# Antibody Fv substitutions against a bacterial OmpA family protein

Target, an OmpA family protein: MTVNGYSDNGGGEGINFPLSVQRATTVADFLAAQGVARDHITARGYGSANPIASNDTPEGRAKNRRVEIVVS

Starting Fv: VH: DVQLQESGPSLVKPSQTLSLTCSVTGDSITNGYWSWIRKFPGNRLEYMGFVSPNGNAYYNPSLKSRISITRDTSKNQYYLDLNSVTTEDTATYYCANFSEGYWGQGTLVTVSA VL: DIVLTQSPATLSVTPGNSVSLSCRASQSVKDFLHWYQQKSHESPRLLIKYTSKSHSGIPSRFSGSGSGTDFTLSINSVETEDFGMYFCQQTGSDGWTFGGGTKLEIK

Predicted starting complex, target first:
């Protein structure tokens, strides 16, 4: 499975990318604690790519600060 | 398994452009972020920059006037171009993926007249 | 630039003993501090992300701790395969930087 982390656009990508990786890693570690084999989980950061809401509003930025889990 | 392999010249003359290729197997370079890092003589590491999933590049501010990182998704390769090199650019160059901790083997590039 | 100062520069240890390696940042990097191992003629290997999160497949004898400006990599019961260079890296700013490294060698 793949855990994809995202940020809003509130910083440069040098900040956004590590933040998005941190989000994905935290969720991957949680899934491992629930019994998923850690080496079966790929955690990836996408920074501010692929927004799902407007970055121009606080509400949209909050929606963009997310993790998506993809079972492949 | 994901593997990264650097290729390019081992010797470049001052003022020329250093050009390297990273060939990636086992994963698509459209997944996550793909980086260039170099190690100078004396064990000093420097982060150079990365290419994003949408193809945009981000550079260490100390290099931004001289560096270009691009990719070719059809070949699953990404590239480093470093302009106007000097002997101070002599280093081992690595391609890497921070999220998953993959590194290439590294390639030594010497800048010498 | 955020300067990362690693100490000691060289650490001699007998296999079976435990060690701690220090990384100090010139300003807070929050928990965006990562550890790598590099053996002679090899590429760096990611050990720990975000201060304390072990990377997949890393032996449990490696652990990280700290926050803000002061960080530690601990190796419990050092094995002969652990000798080599250890680097810290910060990603808490747009200008990512590495520490100067600590050499772990057999006593």
């Amino acid at each position: 499975m793949t855990v994809n982390g995202y940020s809003d656009n509130g910083g440069g990508e040098g900040i956004n990318f590590p933040l998005s990786v941190q989000r994905a890693t935290t969720v991957a570690d949680f899934l491992a604690a629930q019994g998923v084999a850690r080496d079966h989980i790929t955690a990836r950061g996408y920074g501010s790519a692929n927004p799902i809401a407007s970055n121009d509003t606080p509400e949209g930025r909050a929606k963009n600060r997310r993790v998506e889990i993809v079972v492949s | 398994d994901v593997q990264l392999q650097e290729s390019g010249p081992s010797l470049v003359k001052p003022s020329q452009t250093l050009s390297l290729t990273c060939s990636v197997t086992g994963d698509s370079i459209t997944n996550g972020y793909w980086s260039w890092i170099r190690k100078f003589p004396g064990n000093r590491l420097e982060y150079m920059g990365f290419v994003s999933p949408n193809g945009n590049a981000y550079y260490n501010p100390s290099l931004k006037s001289r560096i270009s990182i691009t990719r070719d998704t059809s070949k699953n390769q990404y590239y480093l171009d470093l302009n106007s090199v000097t002997t101070e650019d002599t280093a081992t160059y690595y391609c890497a993926n921070f999220s998953e901790g993959y590194w290439g083997q590294g390639t030594l590039v010497t800048v010498s007249a | 630039d955020i300067v990362l100062t690693q100490s000691p520069a060289t650490l001699s240890v007998t296999p079976g003993n435990s060690v701690s390696l220090s990384c100090r940042a010139s300003q807070s990097v929050k928990d965006f501090l990562h550890w790598y191992q590099q053996k002679s003629h090899e590429s760096p290997r990611l050990l720990i992300k975000y201060t304390s999160k072990s990377h997949s497949g890393i032996p449990s004898r490696f652990s990280g701790s700290g926050s803000g400006t002061d960080f530690t990599l601990s190796i419990n019961s050092v094995e002969t395969e652990d000798f080599g260079m250890y680097f810290c890296q910060q990603t808490g700013s747009d200008g990512w930087t590495f520490g100067g490294g600590t050499k772990l060698e057999i006593k």

Every structure and effect on binding here comes from computational prediction, not from measurement.

## The light chain and the target helix

The first design substitutes S to A at position 93 and D to S at position 94 of VL (numbering is sequential along each chain). S93 grazes target G14 and I15, while D94 hydrogen-bonds to both backbones and rests against I15. The Fv is now predicted to bind far less readily, so the start remains the working design. No reliable pose emerges, possibly because the shorter serine cannot keep those bonds.

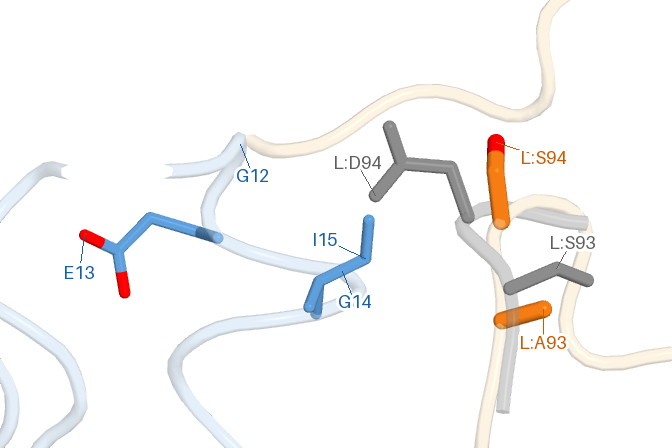
VL S to A at 93 and D to S at 94 near target G14 and I15, with old side chains gray, new ones orange and target residues blue. Here and below, any dashes link polar atoms that lie close in one sampled model; the discussion ignores those that don't recur across predictions.

Next, VL takes D to Y at position 31 and F to Y at position 32. D31 hydrogen-bonds to target Q22, and F32 lies against target L19 and Q22. The prediction reads as a probable large loss in affinity. The complex is poorly defined; two tyrosines may crowd this stretch of helix.

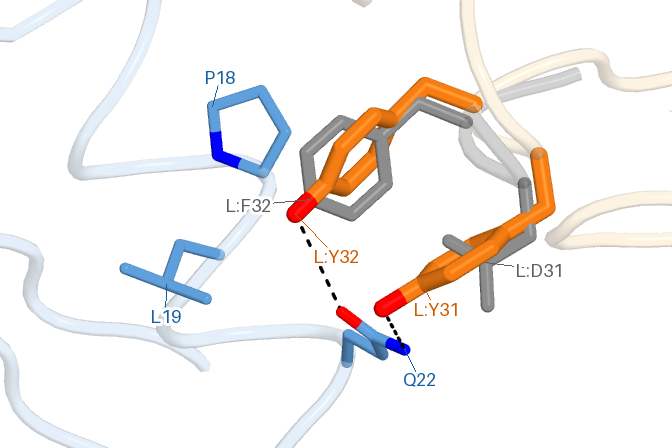
VL D to Y at 31 and F to Y at 32, beside target L19 and Q22.

## The target's Y46 loop and helix face

P to D at VH position 53 accompanies F to S at VL position 32. The proline contacts target Y46, and the phenylalanine target L19 and Q22. The computed outcome is a greatly destabilized complex. Its geometry is uncertain, but replacing two nonpolar contacts with small polar groups plausibly costs packing.

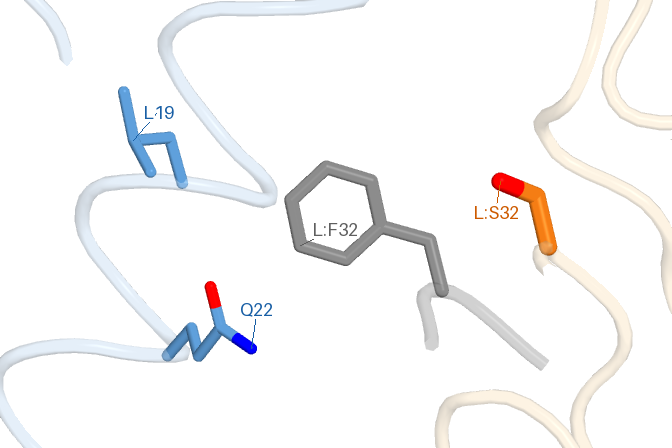
VL F to S at 32, overlaid on the earlier pose by target L19 and Q22.

VH then takes Y to N at position 33 and Y to T at position 58. Y33 spans target F17 and G45 to G47, hydrogen-bonding to target E13 and the Y46 backbone; Y58 leans on E13. With these installed, the Fv is expected to be a far inferior binder. It finds no dependable placement, perhaps because neither small residue can cover a ring's surface.

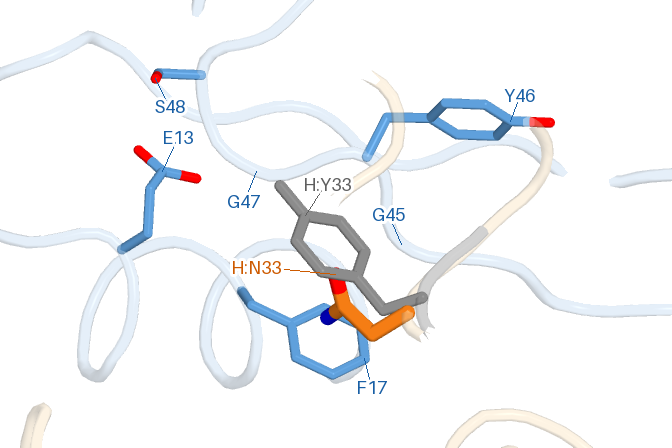
VH Y to N at 33, overlaid on the earlier pose by target E13, F17 and Y46.

Another design combines F to W at VH position 50, F to R at VH position 98 and D to H at VL position 94. Both phenylalanines touch target F17, with F50 also reaching target E13 and F98 target V21; D94 holds the target's G14 and I15 backbone. Predicted affinity appears far lower than the working design's. No contacts can be trusted, though a charge beside F17 and V21 could be costly.

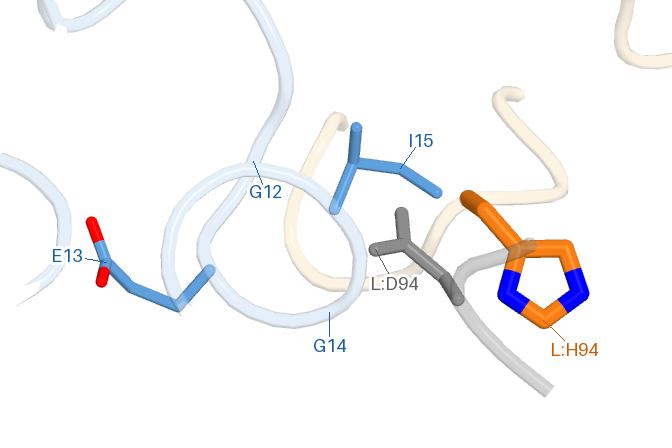
VL D to H at 94, near target G14 and I15.

S to E at VH position 99 is paired with F to W at VL position 32. The serine touches target V21, and the phenylalanine target L19 and Q22. As modelled, the Fv now binds much less readily. The pose is unresolved; a buried carboxylate or an oversized ring might be responsible.

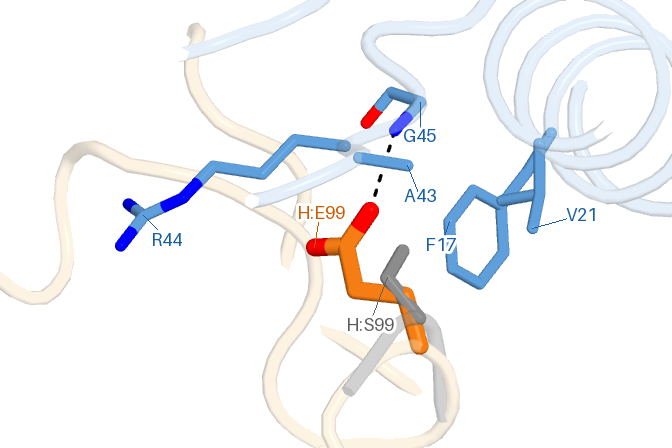
VH S to E at 99, near target F17, V21 and R44.

N to I at position 31 and G to R at position 32 of VH come with W to Y at VL position 96. N31 contacts target R44, and G32 skims target G45 and Y46. W96 hydrogen-bonds to the target's G14 backbone and covers G14, F17 and P18. The likely reading is a steep loss in predicted affinity. No clear pose results; arginine may not fit where glycine sits, but its effect is not isolated.

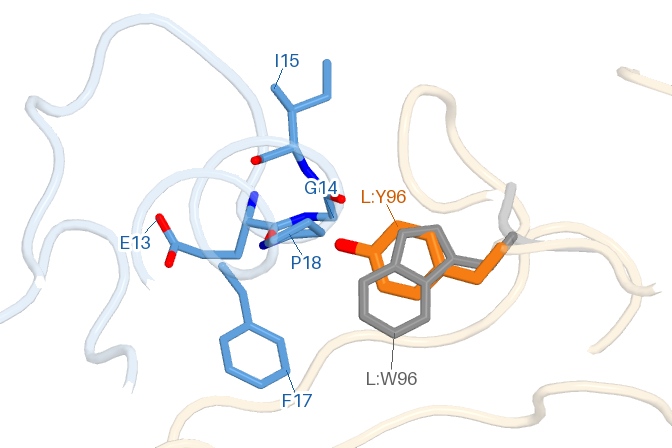
VL W to Y at 96, overlaid on the earlier pose by target G14, F17 and P18.

P to N at VH position 53 joins S to Y at VL position 93. The proline meets target Y46, and the serine brushes target G14 and I15. The result is strong predicted destabilization. With no trustworthy structure, lost proline rigidity and added tyrosine bulk are only candidate causes.

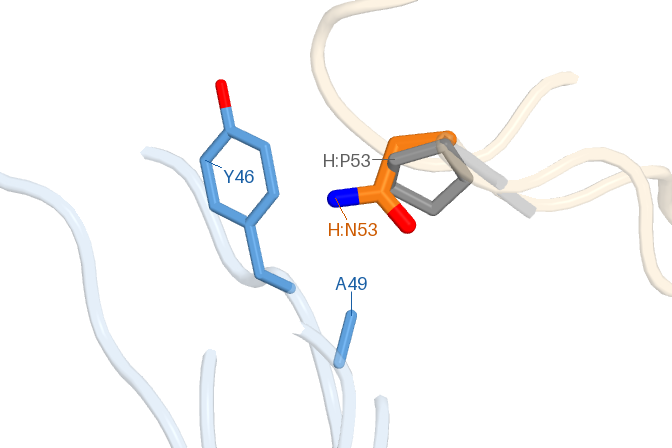
VH P to N at 53, overlaid on the earlier pose by target Y46 and A49.

## The heavy chain around target F17

VH takes Y to L at position 33, P to A at position 53 and E to D at position 100. Y33 bridges target E13, F17 and the Y46 loop, which P53 also touches. E100 contacts target T42 and forms a salt bridge with target R44. Carrying these, the Fv is predicted to be an inferior binder. A53 keeps Y46 and D100 keeps the salt bridge, but L33 retains only F17, and VL D94 loses its backbone bonds. Losing the tyrosine's ring and hydroxyl probably outweighs new contacts from VH S52 and S99.

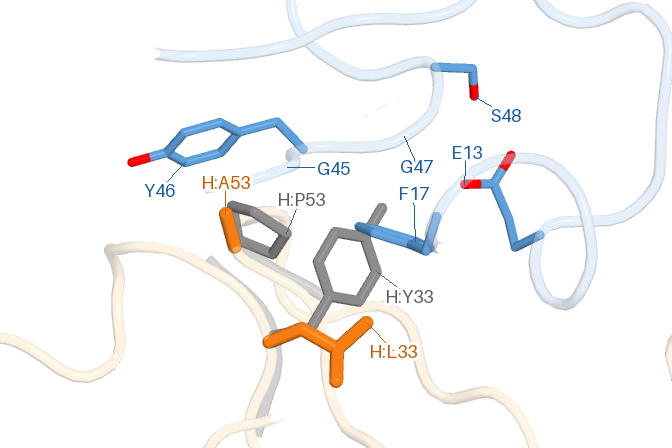
VH Y to L at 33 and P to A at 53, near target E13, F17 and Y46.

The next VH substitutions are A to T at position 57, Y to L at position 58 and S to L at position 99. A57 makes no lasting contact, Y58 touches target E13, and S99 target V21. Computed affinity seems higher, and this becomes the working design. L99 reaches target F17, P18 and V21, while VH F50 and F98 lose F17. T57 stays clear of the target, and L58 only skims target E13 and G14. Leucine filling a nonpolar patch is a plausible reason, though it is not tested alone.

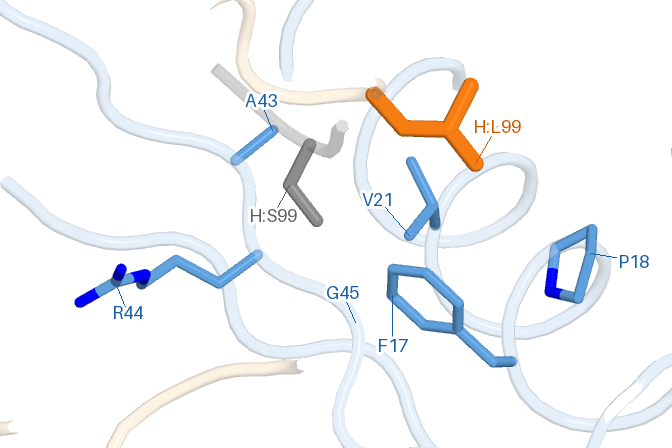
VH S to L at 99, near target F17, P18 and V21.

On that background, Y to T at VH position 33 and N to E at VH position 54 join S to V at VL position 93. Y33 still links target E13, F17 and Y46; N54 touches target A49, and S93 grazes target G14 and I15. This Fv is expected to bind far less readily. It has no convincing pose, again suggesting that smaller residues cannot replace Y33.

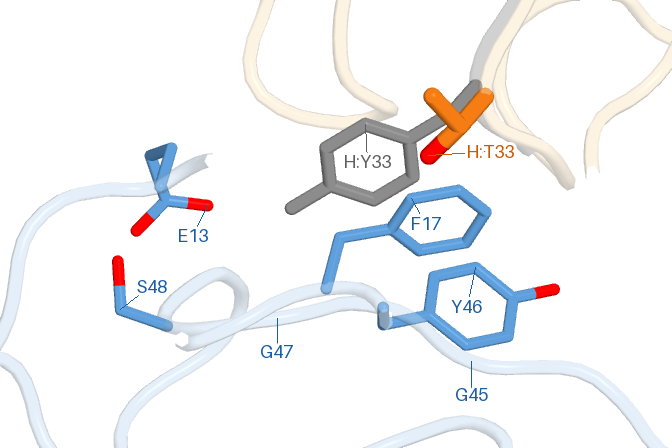
VH Y to T at 33, overlaid on the earlier pose by target E13, F17 and Y46.

## Where VH and VL meet the helix

F to H at VH position 50 and P to Y at VH position 53 accompany W to H at VL position 96. F50 touches target E13, P53 target Y46, and W96 target G14, F17 and P18. The prediction points to a probable loss in affinity. Both histidines contact F17, and H96 keeps the G14 backbone bond but packs less widely. Y53 reaches target A49 and bonds to the Y46 backbone, a bond VH Y33 loses, so it may merely displace an existing interaction.

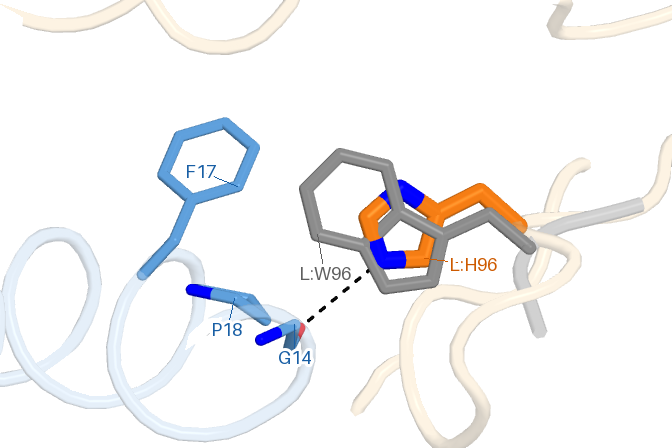
VL W to H at 96, near target G14, F17 and P18.

VL next takes G to Y at position 92 and W to Y at position 96. G92 has no persistent contact, while W96 sits against target G14, F17 and P18. The modelled outcome is a much more stable complex, and both substitutions enter the working design. Y96 keeps the G14 backbone bond and its packing with G14 and F17, while Y92 just brushes target I15. VH F50 and F98 regain F17, and VH Y33 regains target G45. The pair may let the heavy chain seat better, but neither earns the credit alone.

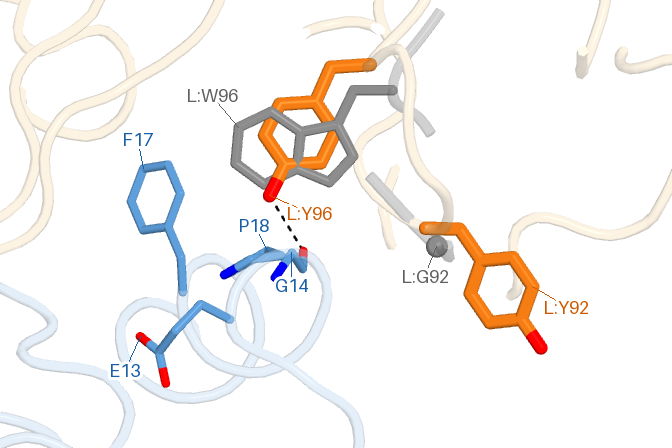
VL G to Y at 92 and W to Y at 96, with target G14, F17 and P18.

F to I at VH position 98 and L to V at VH position 99 come with F to I at VL position 32. F98 touches target F17; L99 covers target F17, P18 and V21; F32 meets target P18, L19 and Q22. With these in place, the predicted binder is far inferior. I98 loses steady contact, V99 misses P18, and I32 only grazes the helix. These smaller, branched side chains probably lack the reach.

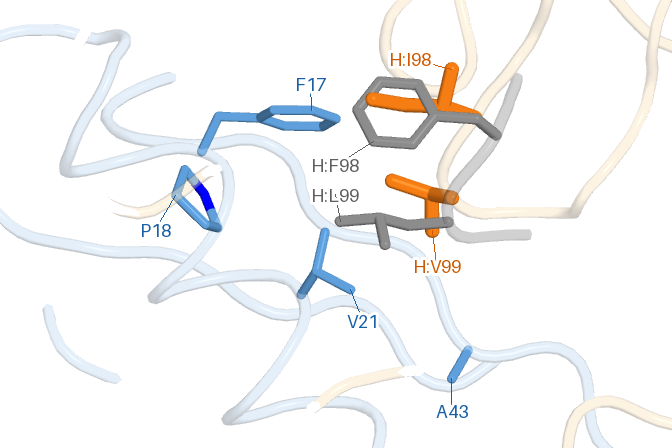
VH F to I at 98 and L to V at 99, near target F17, P18 and V21.

In VL, S to R at position 56 joins Y to L at position 96. S56 skims target R38 and D39, and Y96 engages target G14 and F17. Modelled affinity appears much lower than the working design's. L96 keeps F17 but loses the G14 bond, and R56 lies against R38. The missing hydrogen bond and the neighbouring positive charges could each contribute.

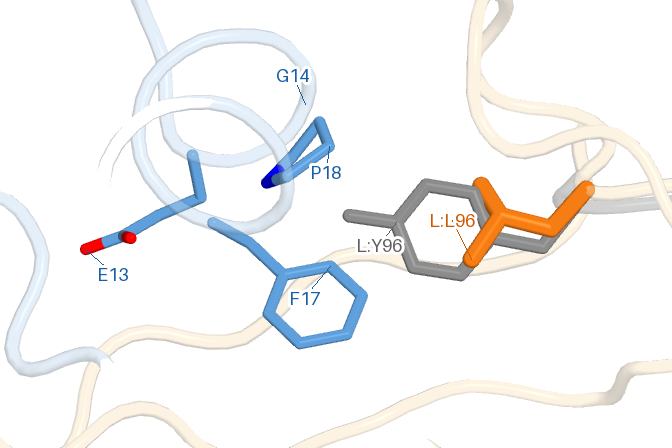
VL Y to L at 96, near target G14 and F17.

VH takes P to E at position 53, L to F at position 58 and L to R at position 99. P53 contacts target Y46, L58 brushes target E13 and G14, and L99 covers target F17, P18 and V21. The Fv is now computed to bind far less readily. No pose is reliable; charges probably suit these largely nonpolar sites poorly.

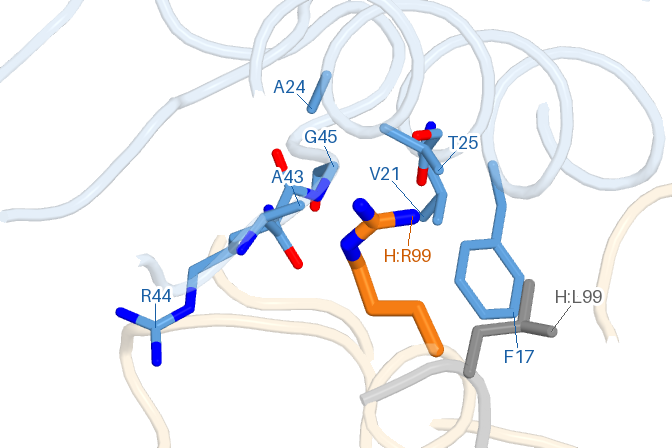
VH L to R at 99, overlaid on the earlier pose by target F17, V21 and R44.

## The whole interface

The best design carries VH T57, L58 and L99 with VL Y92 and Y96, and is predicted to bind far better than the start: VH: DVQLQESGPSLVKPSQTLSLTCSVTGDSITNGYWSWIRKFPGNRLEYMGFVSPNGNTLYNPSLKSRISITRDTSKNQYYLDLNSVTTEDTATYYCANFLEGYWGQGTLVTVSA VL: DIVLTQSPATLSVTPGNSVSLSCRASQSVKDFLHWYQQKSHESPRLLIKYTSKSHSGIPSRFSGSGSGTDFTLSINSVETEDFGMYFCQQTYSDGYTFGGGTKLEIK

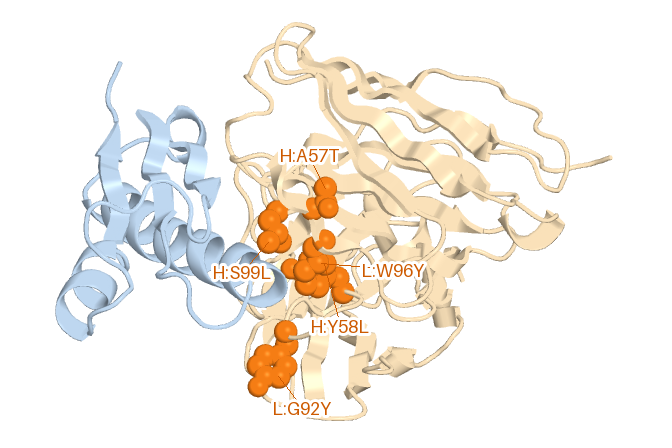
The whole complex, with the target pale blue, the Fv pale orange and substituted side chains as orange spheres.

The predictions favor enclosing target F17, P18 and V21 with aromatic and nonpolar side chains: VH F50, F98 and L99, and VL F32 and Y50. They favor tyrosine where packing and hydrogen bonding coincide, at VH 33 between target E13 and the Y46 loop, and at VL 96, alongside Y92, by target G14. At the edges, VH P53 rests on target Y46, VH D27 and E100 pair with target R44, VL K53 with target D29, and VL D31 with target Q22.

They disfavor designs that shrink VH 33 or VL 32, put charge at VH 53, 98 or 99, or remove the hydrogen bond from VL 96. Because every design changes several residues, these preferences are inferences from combinations.